# Fitting an antibody to a helical carrier domain

This site poses a problem of mixed chemistry: nonpolar patches lie among acidic and basic side chains, so a binder must cover the former without stranding the latter. The target is a carrier domain-containing protein from Actinocorallia, possibly one domain of it. All structures and outcomes here are computed, not measured in a laboratory.

Target sequence: MSSSESRSAARALIENSVDLAAVVDRLSDDDDLAFGGVDSGEIVRVGLRCEDVLGRPLTGDELAGLTSVRAVADLLEGAR

Starting antibody Fv: VH: EVQLVQSGPELKKPGASVKVSCKASGYDFTRSEINWVRQAPGQGLEWMGWIFVEISKTTYADDFKGRFVFSLDTSVSTAYLQISSLKAEDTAVYYCEREHHRGNWGQGTLVTVSS VL: DIQVTQSPSSLSASVGDRVTITCITSTDVFNLVNWYQQKPGKVPKLLISGANTLRPGVPSRFSGSGSGTDFTLTISSLQPEDVATYYCLQAFRKPYTFGQGTKVEIK

Predicted starting complex, target first:
Amino acid sequence: MSSSESRSAARALIENSVDLAAVVDRLSDDDDLAFGGVDSGEIVRVGLRCEDVLGRPLTGDELAGLTSVRAVADLLEGAR
Amino acid sequence: EVQLVQSGPELKKPGASVKVSCKASGYDFTRSEINWVRQAPGQGLEWMGWIFVEISKTTYADDFKGRFVFSLDTSVSTAYLQISSLKAEDTAVYYCEREHHRGNWGQGTLVTVSS
Amino acid sequence: DIQVTQSPSSLSASVGDRVTITCITSTDVFNLVNWYQQKPGKVPKLLISGANTLRPGVPSRFSGSGSGTDFTLTISSLQPEDVATYYCLQAFRKPYTFGQGTKVEIK
């Protein structure tokens, strides 16, 4: 999965985890998800979807690190 | 308006295969998830699995690992469910659903497997 | 897998009655429970998402409550058009799991 594919997949995954997908459209890759309007329950859902994509549980550090589109994209690349 | 339009009913013999289609419109299909749900006659709903369209990542519930295959044609915004080696117990209505919390369902596809 | 136990399996009530349907999950699913209505011969309809969020166009007599493991769908005043089977779904961890359904009928 390329970096461009990872960023696109990350945005799609976050959009699929939030009630209002338009929130994600307004976020830059580095914007804080919570500040941008993604609530804590939605972030939990993001983490669970990441687990499904990776086929494994996330570590506590990985869960705590789901703070931006870029952080999610980096996780989905599996090499970072 | 978001729509999921499924292919028509199928009548099949045991051992045959079937491919159910689910055509999406009114939203960005490539950035979505599709769930598949089964309902046997007179029975409840069963979650069969999921496909994350962006990267074609699939997850199947245990009872649906093997003969059930999810696939996509993103050029026509369509998800597919293929069932091989059909058995009588596969007789059911099969639904596609966009992300479980959004409330968009296909109309269902009845697959009847009969000798 | 997360087990979801729905009760009762069926009920019969009069028009105007308050109806309560419960779902209990085998593990904490936070608020990630949906409720669906399926009228005979029809496609399921999402009524409530996230345990308590009423979907657009759903009558206000429907409400949801609960978190963790215990969830309730309430119909405050049953109407003839509410004859249906109702399902809960835990949407916390895959595989997602439906309750077995509650068939609601009018006396």

Binder residues are marked HC (heavy chain) or LC (light chain) and numbered sequentially along each chain. Unmarked residues belong to the target.

## Round 1

Problem: What does HC S32R + LC F92M do to the starting design?

Solution: It ranks far worse. Beforehand, HC S32 in CDR-H1 grazes N16, and LC F92 in CDR-L3 rests on L48. The variant has no reliable pose, leaving the cause unclear.

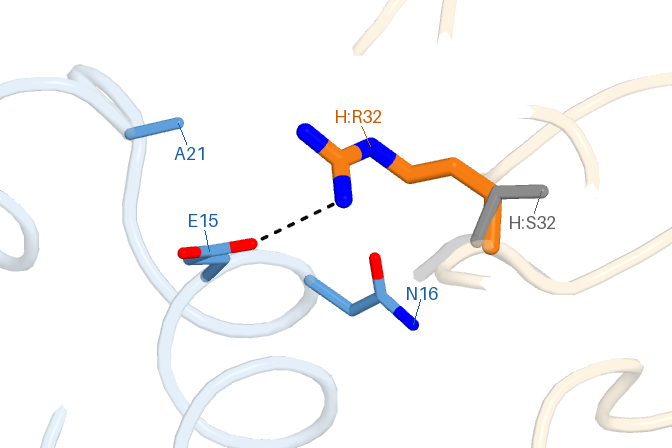
HC S32R near E15, N16 and A21, with the old side chain gray, the new orange and target residues blue. In every panel, a dashed line is a polar contact in that particular model; the text follows the consensus of the predictions, so the two can differ.

## Round 2

Problem: How does HC E54L + HC T58P, in CDR-H2, compare with the start?

Solution: It is far inferior by the score. HC E54 originally hydrogen-bonds to S8 and touches A9 and A12, while HC T58 has no lasting contact. No dependable pose emerges; proline might distort the loop.

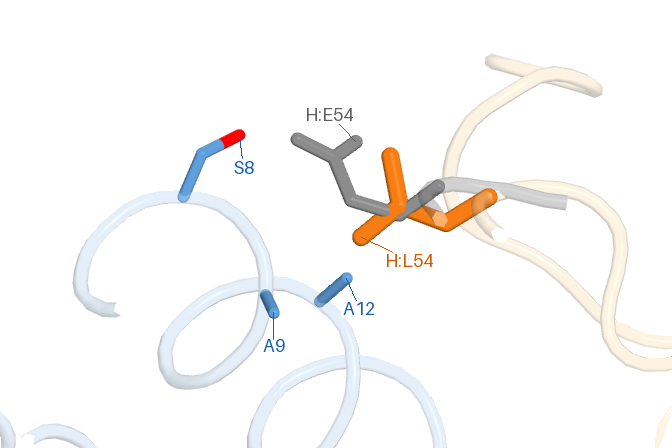
HC E54L beside S8, A9 and A12.

## Round 3

Problem: What about HC E54L + HC I55L?

Solution: This pair ranks better and becomes the running best. HC L54 gives up the S8 hydrogen bond and packs against A9, while HC L55 keeps V53 and adds M1. Elsewhere, HC E33 gains a hydrogen bond to N16. Leucines plausibly suit this nonpolar patch, which casts suspicion on the proline in round 2.

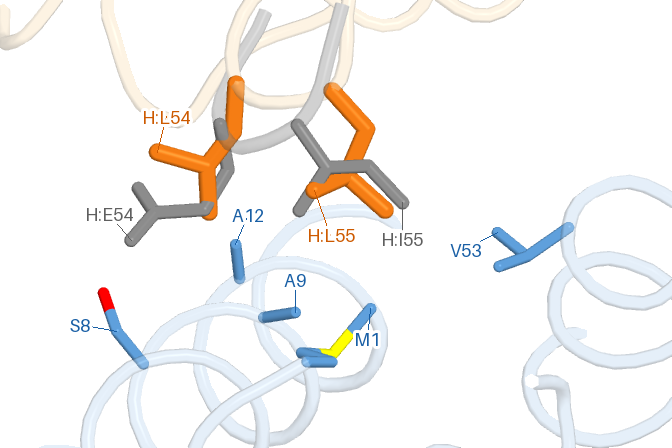
HC E54L and HC I55L with M1, S8, A9, A12 and V53.

## Round 4

Problem: How does HC R102N + LC A91S + LC F92L, in the CDR3 loops, fare?

Solution: It ranks better, and all three substitutions carry forward. HC N102 loses arginine's hydrogen bond to the E15 backbone, and LC L92 retains L48. The backbone of LC S91 hydrogen-bonds to R45, where alanine had no steady contact, and HC E99 gains a salt bridge to R45. Engaging that arginine may help, but no substitution is isolated.

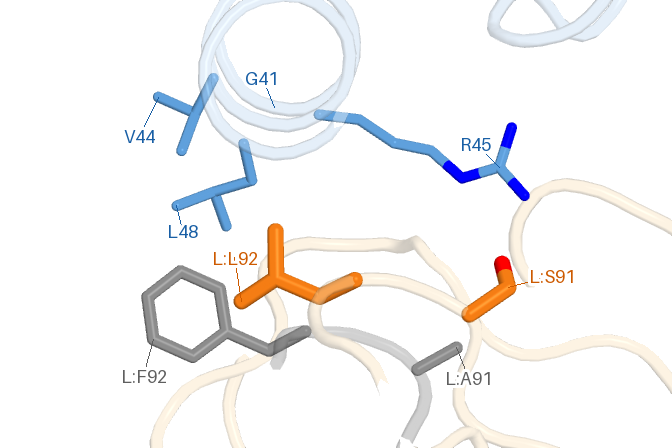
LC F92L and LC A91S with G41, V44, R45 and L48.

## Round 5

Problem: What follows from LC L32I in CDR-L1 + LC R93K in CDR-L3?

Solution: The result is superior by the score and becomes the running best. The two positions still lie against R45 and L48, respectively. LC S91 adds a hydrogen bond to R45 as LC Y96 loses one, and LC K94 gains packing on D52. These small shifts do not clearly explain the gain.

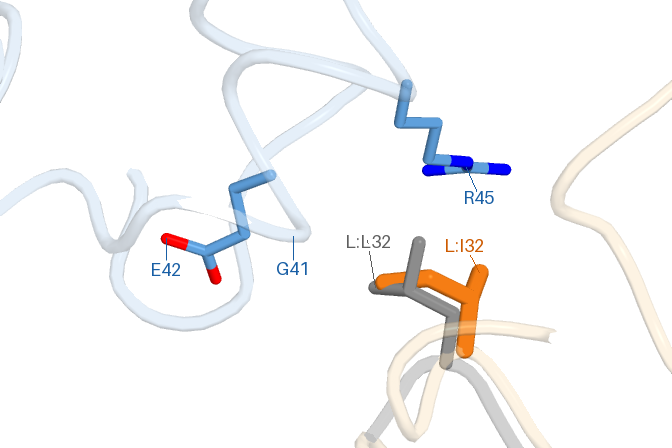
LC L32I near G41, E42 and R45.

## Round 6

Problem: Where does HC L54V + LC K94Y place?

Solution: It ranks far worse than the running best. The shorter HC V54 keeps A9 but loses S8. In CDR-L3, LC Y94 replaces a repulsion from R49 with a hydrogen bond, yet forfeits the salt bridge to D52. HC W50 also leaves D52, so poorer pairing with this aspartate may contribute.

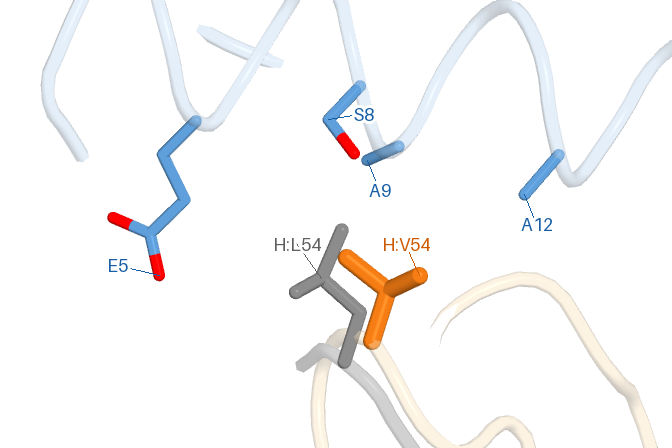
HC L54V with E5, S8, A9 and A12.

## Round 7

Problem: What is the effect of HC F52G + LC F30P?

Solution: The design ranks far worse. In CDR-H2, HC F52 covers A9, A12, L13 and V53; glycine holds none of them, and neighboring contacts slip too. In CDR-L1, LC P30 keeps G41 but loses V44. Emptying the ring's hydrophobic seat in CDR-H2 is a likely cost.

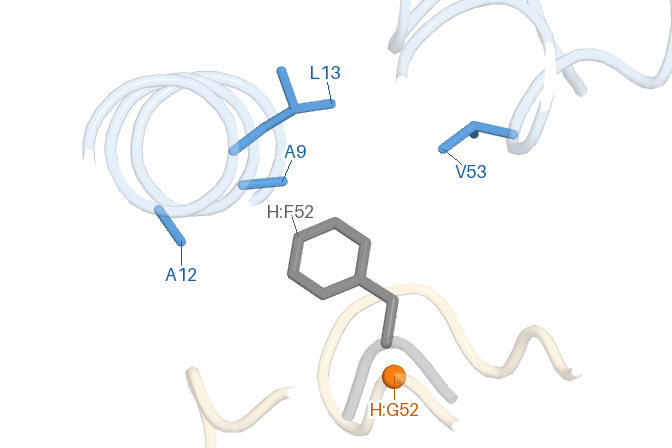
HC F52G facing A9, A12, L13 and V53.

## Round 8

Problem: How does CDR-H2 respond to HC F52I + HC L54R + HC L55D?

Solution: The variant is far inferior by the score and adopts a different pose. All three positions leave the nonpolar patch. HC I52 meets R45, HC R54 has no stable partner, and HC D55 pairs with R45 while approaching the like-charged D19. Charges probably suit the original patch poorly.

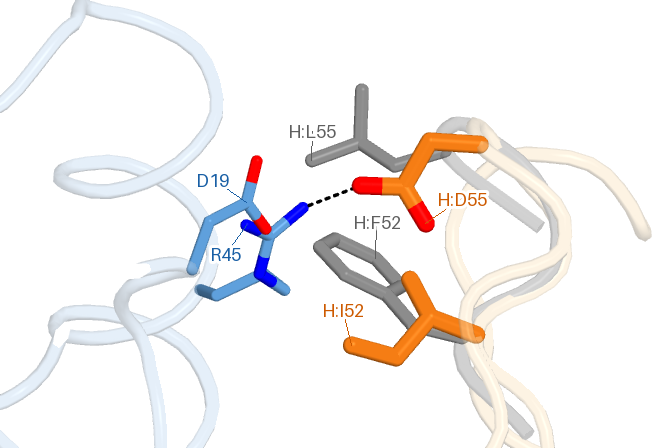
HC F52I and HC L55D with D19 and R45, the old binder overlaid on the new pose.

## Round 9

Problem: What happens with HC R31I + HC L54R + LC F30I?

Solution: It ranks far worse, and the pose shifts. In CDR-H1, HC I31 keeps A12 but loses the E15 salt bridge and the backbone hydrogen bond to N16. HC R54 retains only A9, and LC I30 leaves G41 and V44. The missing charge pair is one possible cause.

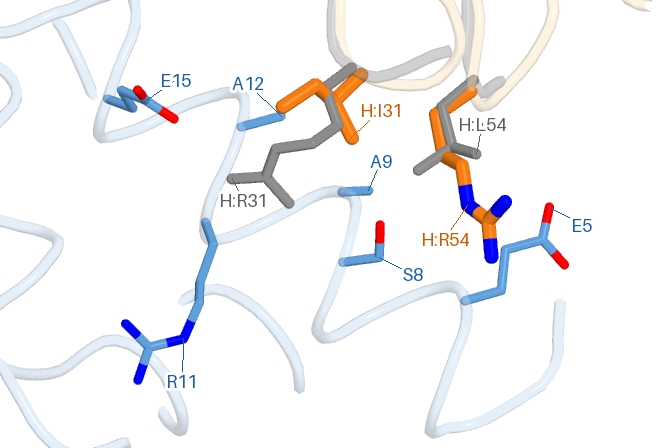
HC R31I and HC L54R with E5, S8, A9, R11, A12 and E15.

## Round 10

Problem: How does LC R55W + LC Y96H compare?

Solution: By the score, it is far inferior. LC R55 in CDR-L2 forms a salt bridge with D19, and LC Y96 in CDR-L3 brushes R45 and R49; neither replacement maintains contact. LC S49 and LC T53 also lose contacts with D19, suggesting a cost to stripping this carboxylate of partners.

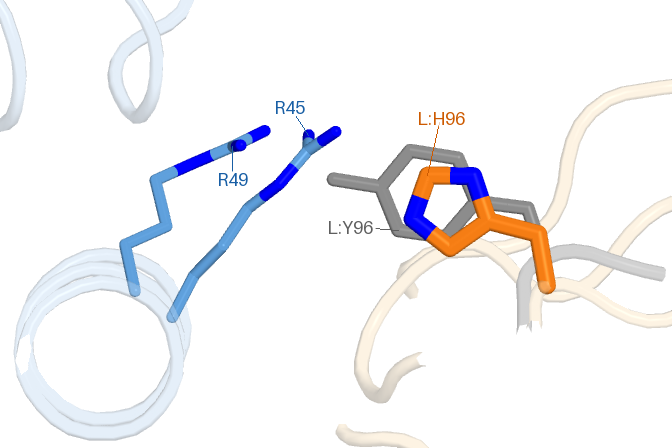
LC Y96H near R45 and R49.

## Round 11

Problem: What comes of HC R31N + HC W50N?

Solution: The pair ranks worse. HC N31 preserves the A12 and N16 contacts but not the E15 salt bridge. In CDR-H2, HC N50 loses tryptophan's packing on D52. Either loss could matter, and a new hydrogen bond from HC K57 to the D52 backbone apparently does not compensate.

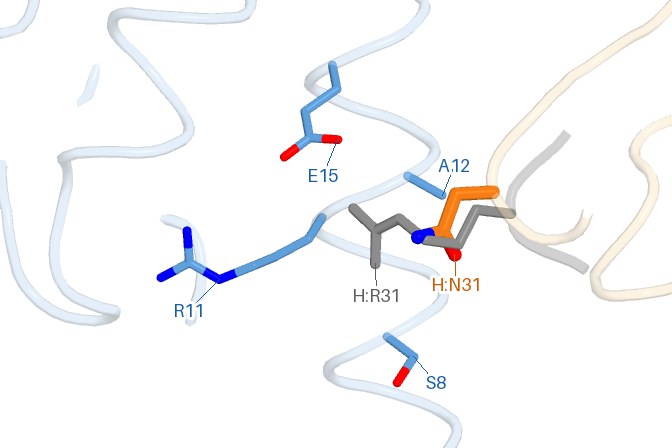
HC R31N with S8, R11, A12 and E15.

## Round 12

Problem: Where does HC H101Y + LC F30N land?

Solution: It ranks about the same, so the running best stays. In CDR-H3, HC Y101 exchanges histidine's hydrogen bonds with V18 and D19 for packing on D19 and A21. LC N30 keeps G41 and loses V44. Both positions seem to allow some latitude, unless opposing effects cancel.

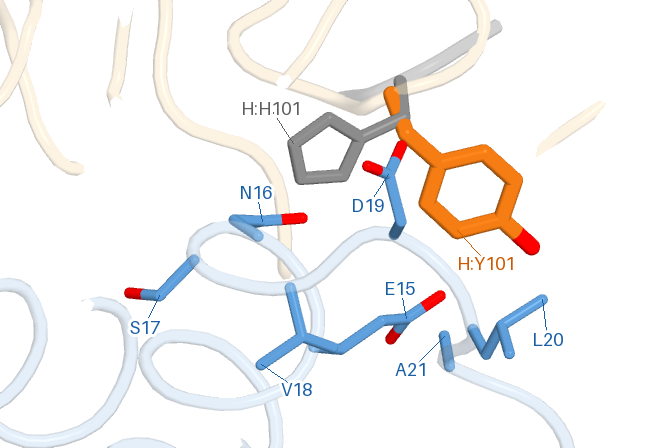
HC H101Y beside the target stretch from E15 to A21.

## Round 13

Problem: What does LC F30R + LC L92H bring?

Solution: It ranks far worse. LC R30 touches V44 but loses G41. LC L92 spans V44, R45 and L48, whereas histidine keeps only L48. The HC E99 salt bridge to R45 also disappears. A polar ring may fit this largely hydrophobic surface poorly, and the added arginine could repel R45.

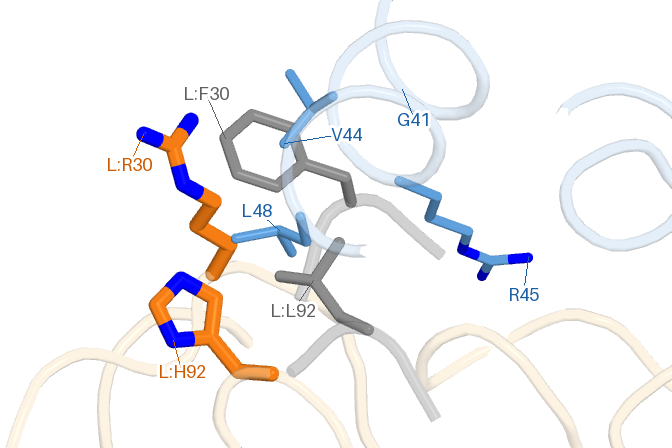
LC L92H and LC F30R with G41, V44, R45 and L48.

## Round 14

Problem: How does HC R31K + HC F52I + LC L92Y perform?

Solution: It is far inferior by the score. The original residues contact E15, the patch around L13 and the surface around L48, respectively. Although the substitutions look chemically moderate, no trustworthy pose remains to show which is responsible.

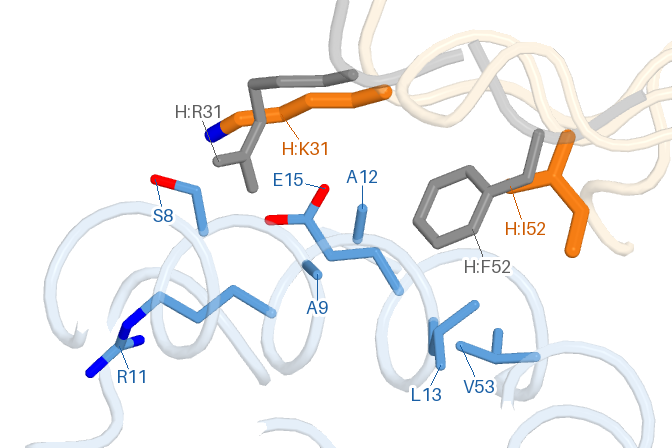
HC R31K and HC F52I with S8, A9, R11, A12, L13, E15 and V53.

## Round 15

Problem: What results from HC H101P + LC S49L, the latter in the framework?

Solution: The design ranks far worse. Both residues still touch D19, but their hydrogen bonds are gone. Since round 12 tolerates losing the histidine's bonds, the likelier costs are proline's rigidity or placing leucine against a carboxylate.

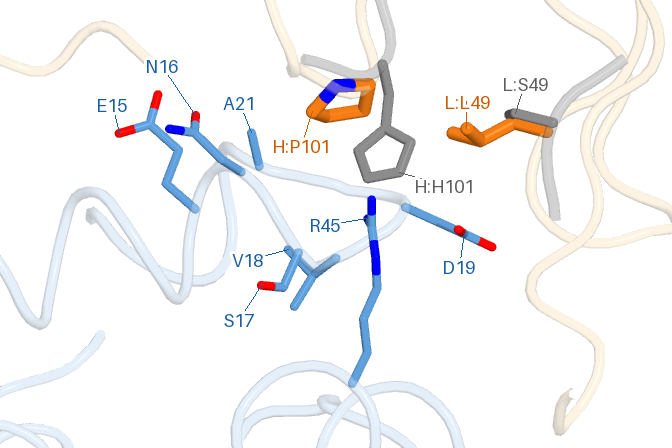
HC H101P and LC S49L with E15, N16, S17, V18, D19, A21 and R45.

## Round 16

Problem: What is the outcome of HC K57Y + LC L92D?

Solution: It ranks far worse, with no reliable pose. In the running best, HC K57 in CDR-H2 lies against V53 and hydrogen-bonds to its backbone. Losing that bond could hurt, as could putting aspartate beside V44 and L48.

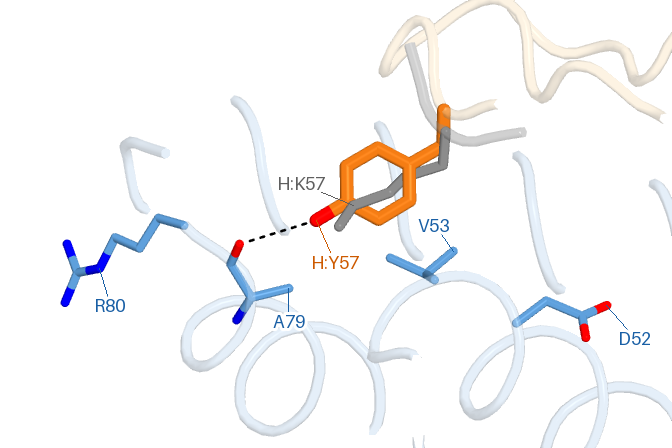
HC K57Y near D52, V53, A79 and R80.

## The resulting design

The best design overall comes from round 5 and carries HC E54L + HC I55L + HC R102N + LC L32I + LC A91S + LC F92L + LC R93K. It ranks far better than the start, with a confidently predicted interface.

Final sequence: VH: EVQLVQSGPELKKPGASVKVSCKASGYDFTRSEINWVRQAPGQGLEWMGWIFVLLSKTTYADDFKGRFVFSLDTSVSTAYLQISSLKAEDTAVYYCEREHHNGNWGQGTLVTVSS VL: DIQVTQSPSSLSASVGDRVTITCITSTDVFNIVNWYQQKPGKVPKLLISGANTLRPGVPSRFSGSGSGTDFTLTISSLQPEDVATYYCLQSLKKPYTFGQGTKVEIK

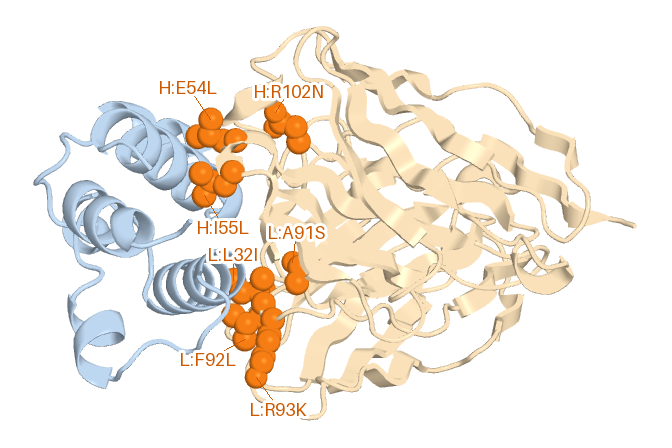
The final complex, with the target pale blue, the binder pale orange and substituted side chains as orange spheres.

## What this target wants

Because every round combines substitutions, preferences at single positions are inferences. The predictions favor hydrophobic cover in two places: aromatic HC F52 with HC L54 and HC L55 over M1, A9, A12, L13 and V53, and LC L92 over V44 and L48.

Around these patches, they favor complementary partners: basic HC R31 for E15, acidic HC E33 and HC E99 for R49, and HC E99 with LC S91 for R45. D52 suits basic LC K94 and aromatic HC W50, while D19 suits basic LC R55 and the hydroxyl of LC S49.

The predictions disfavor designs that shrink HC F52, put charges on the hydrophobic patches, remove these salt bridges or introduce the loop prolines tried here.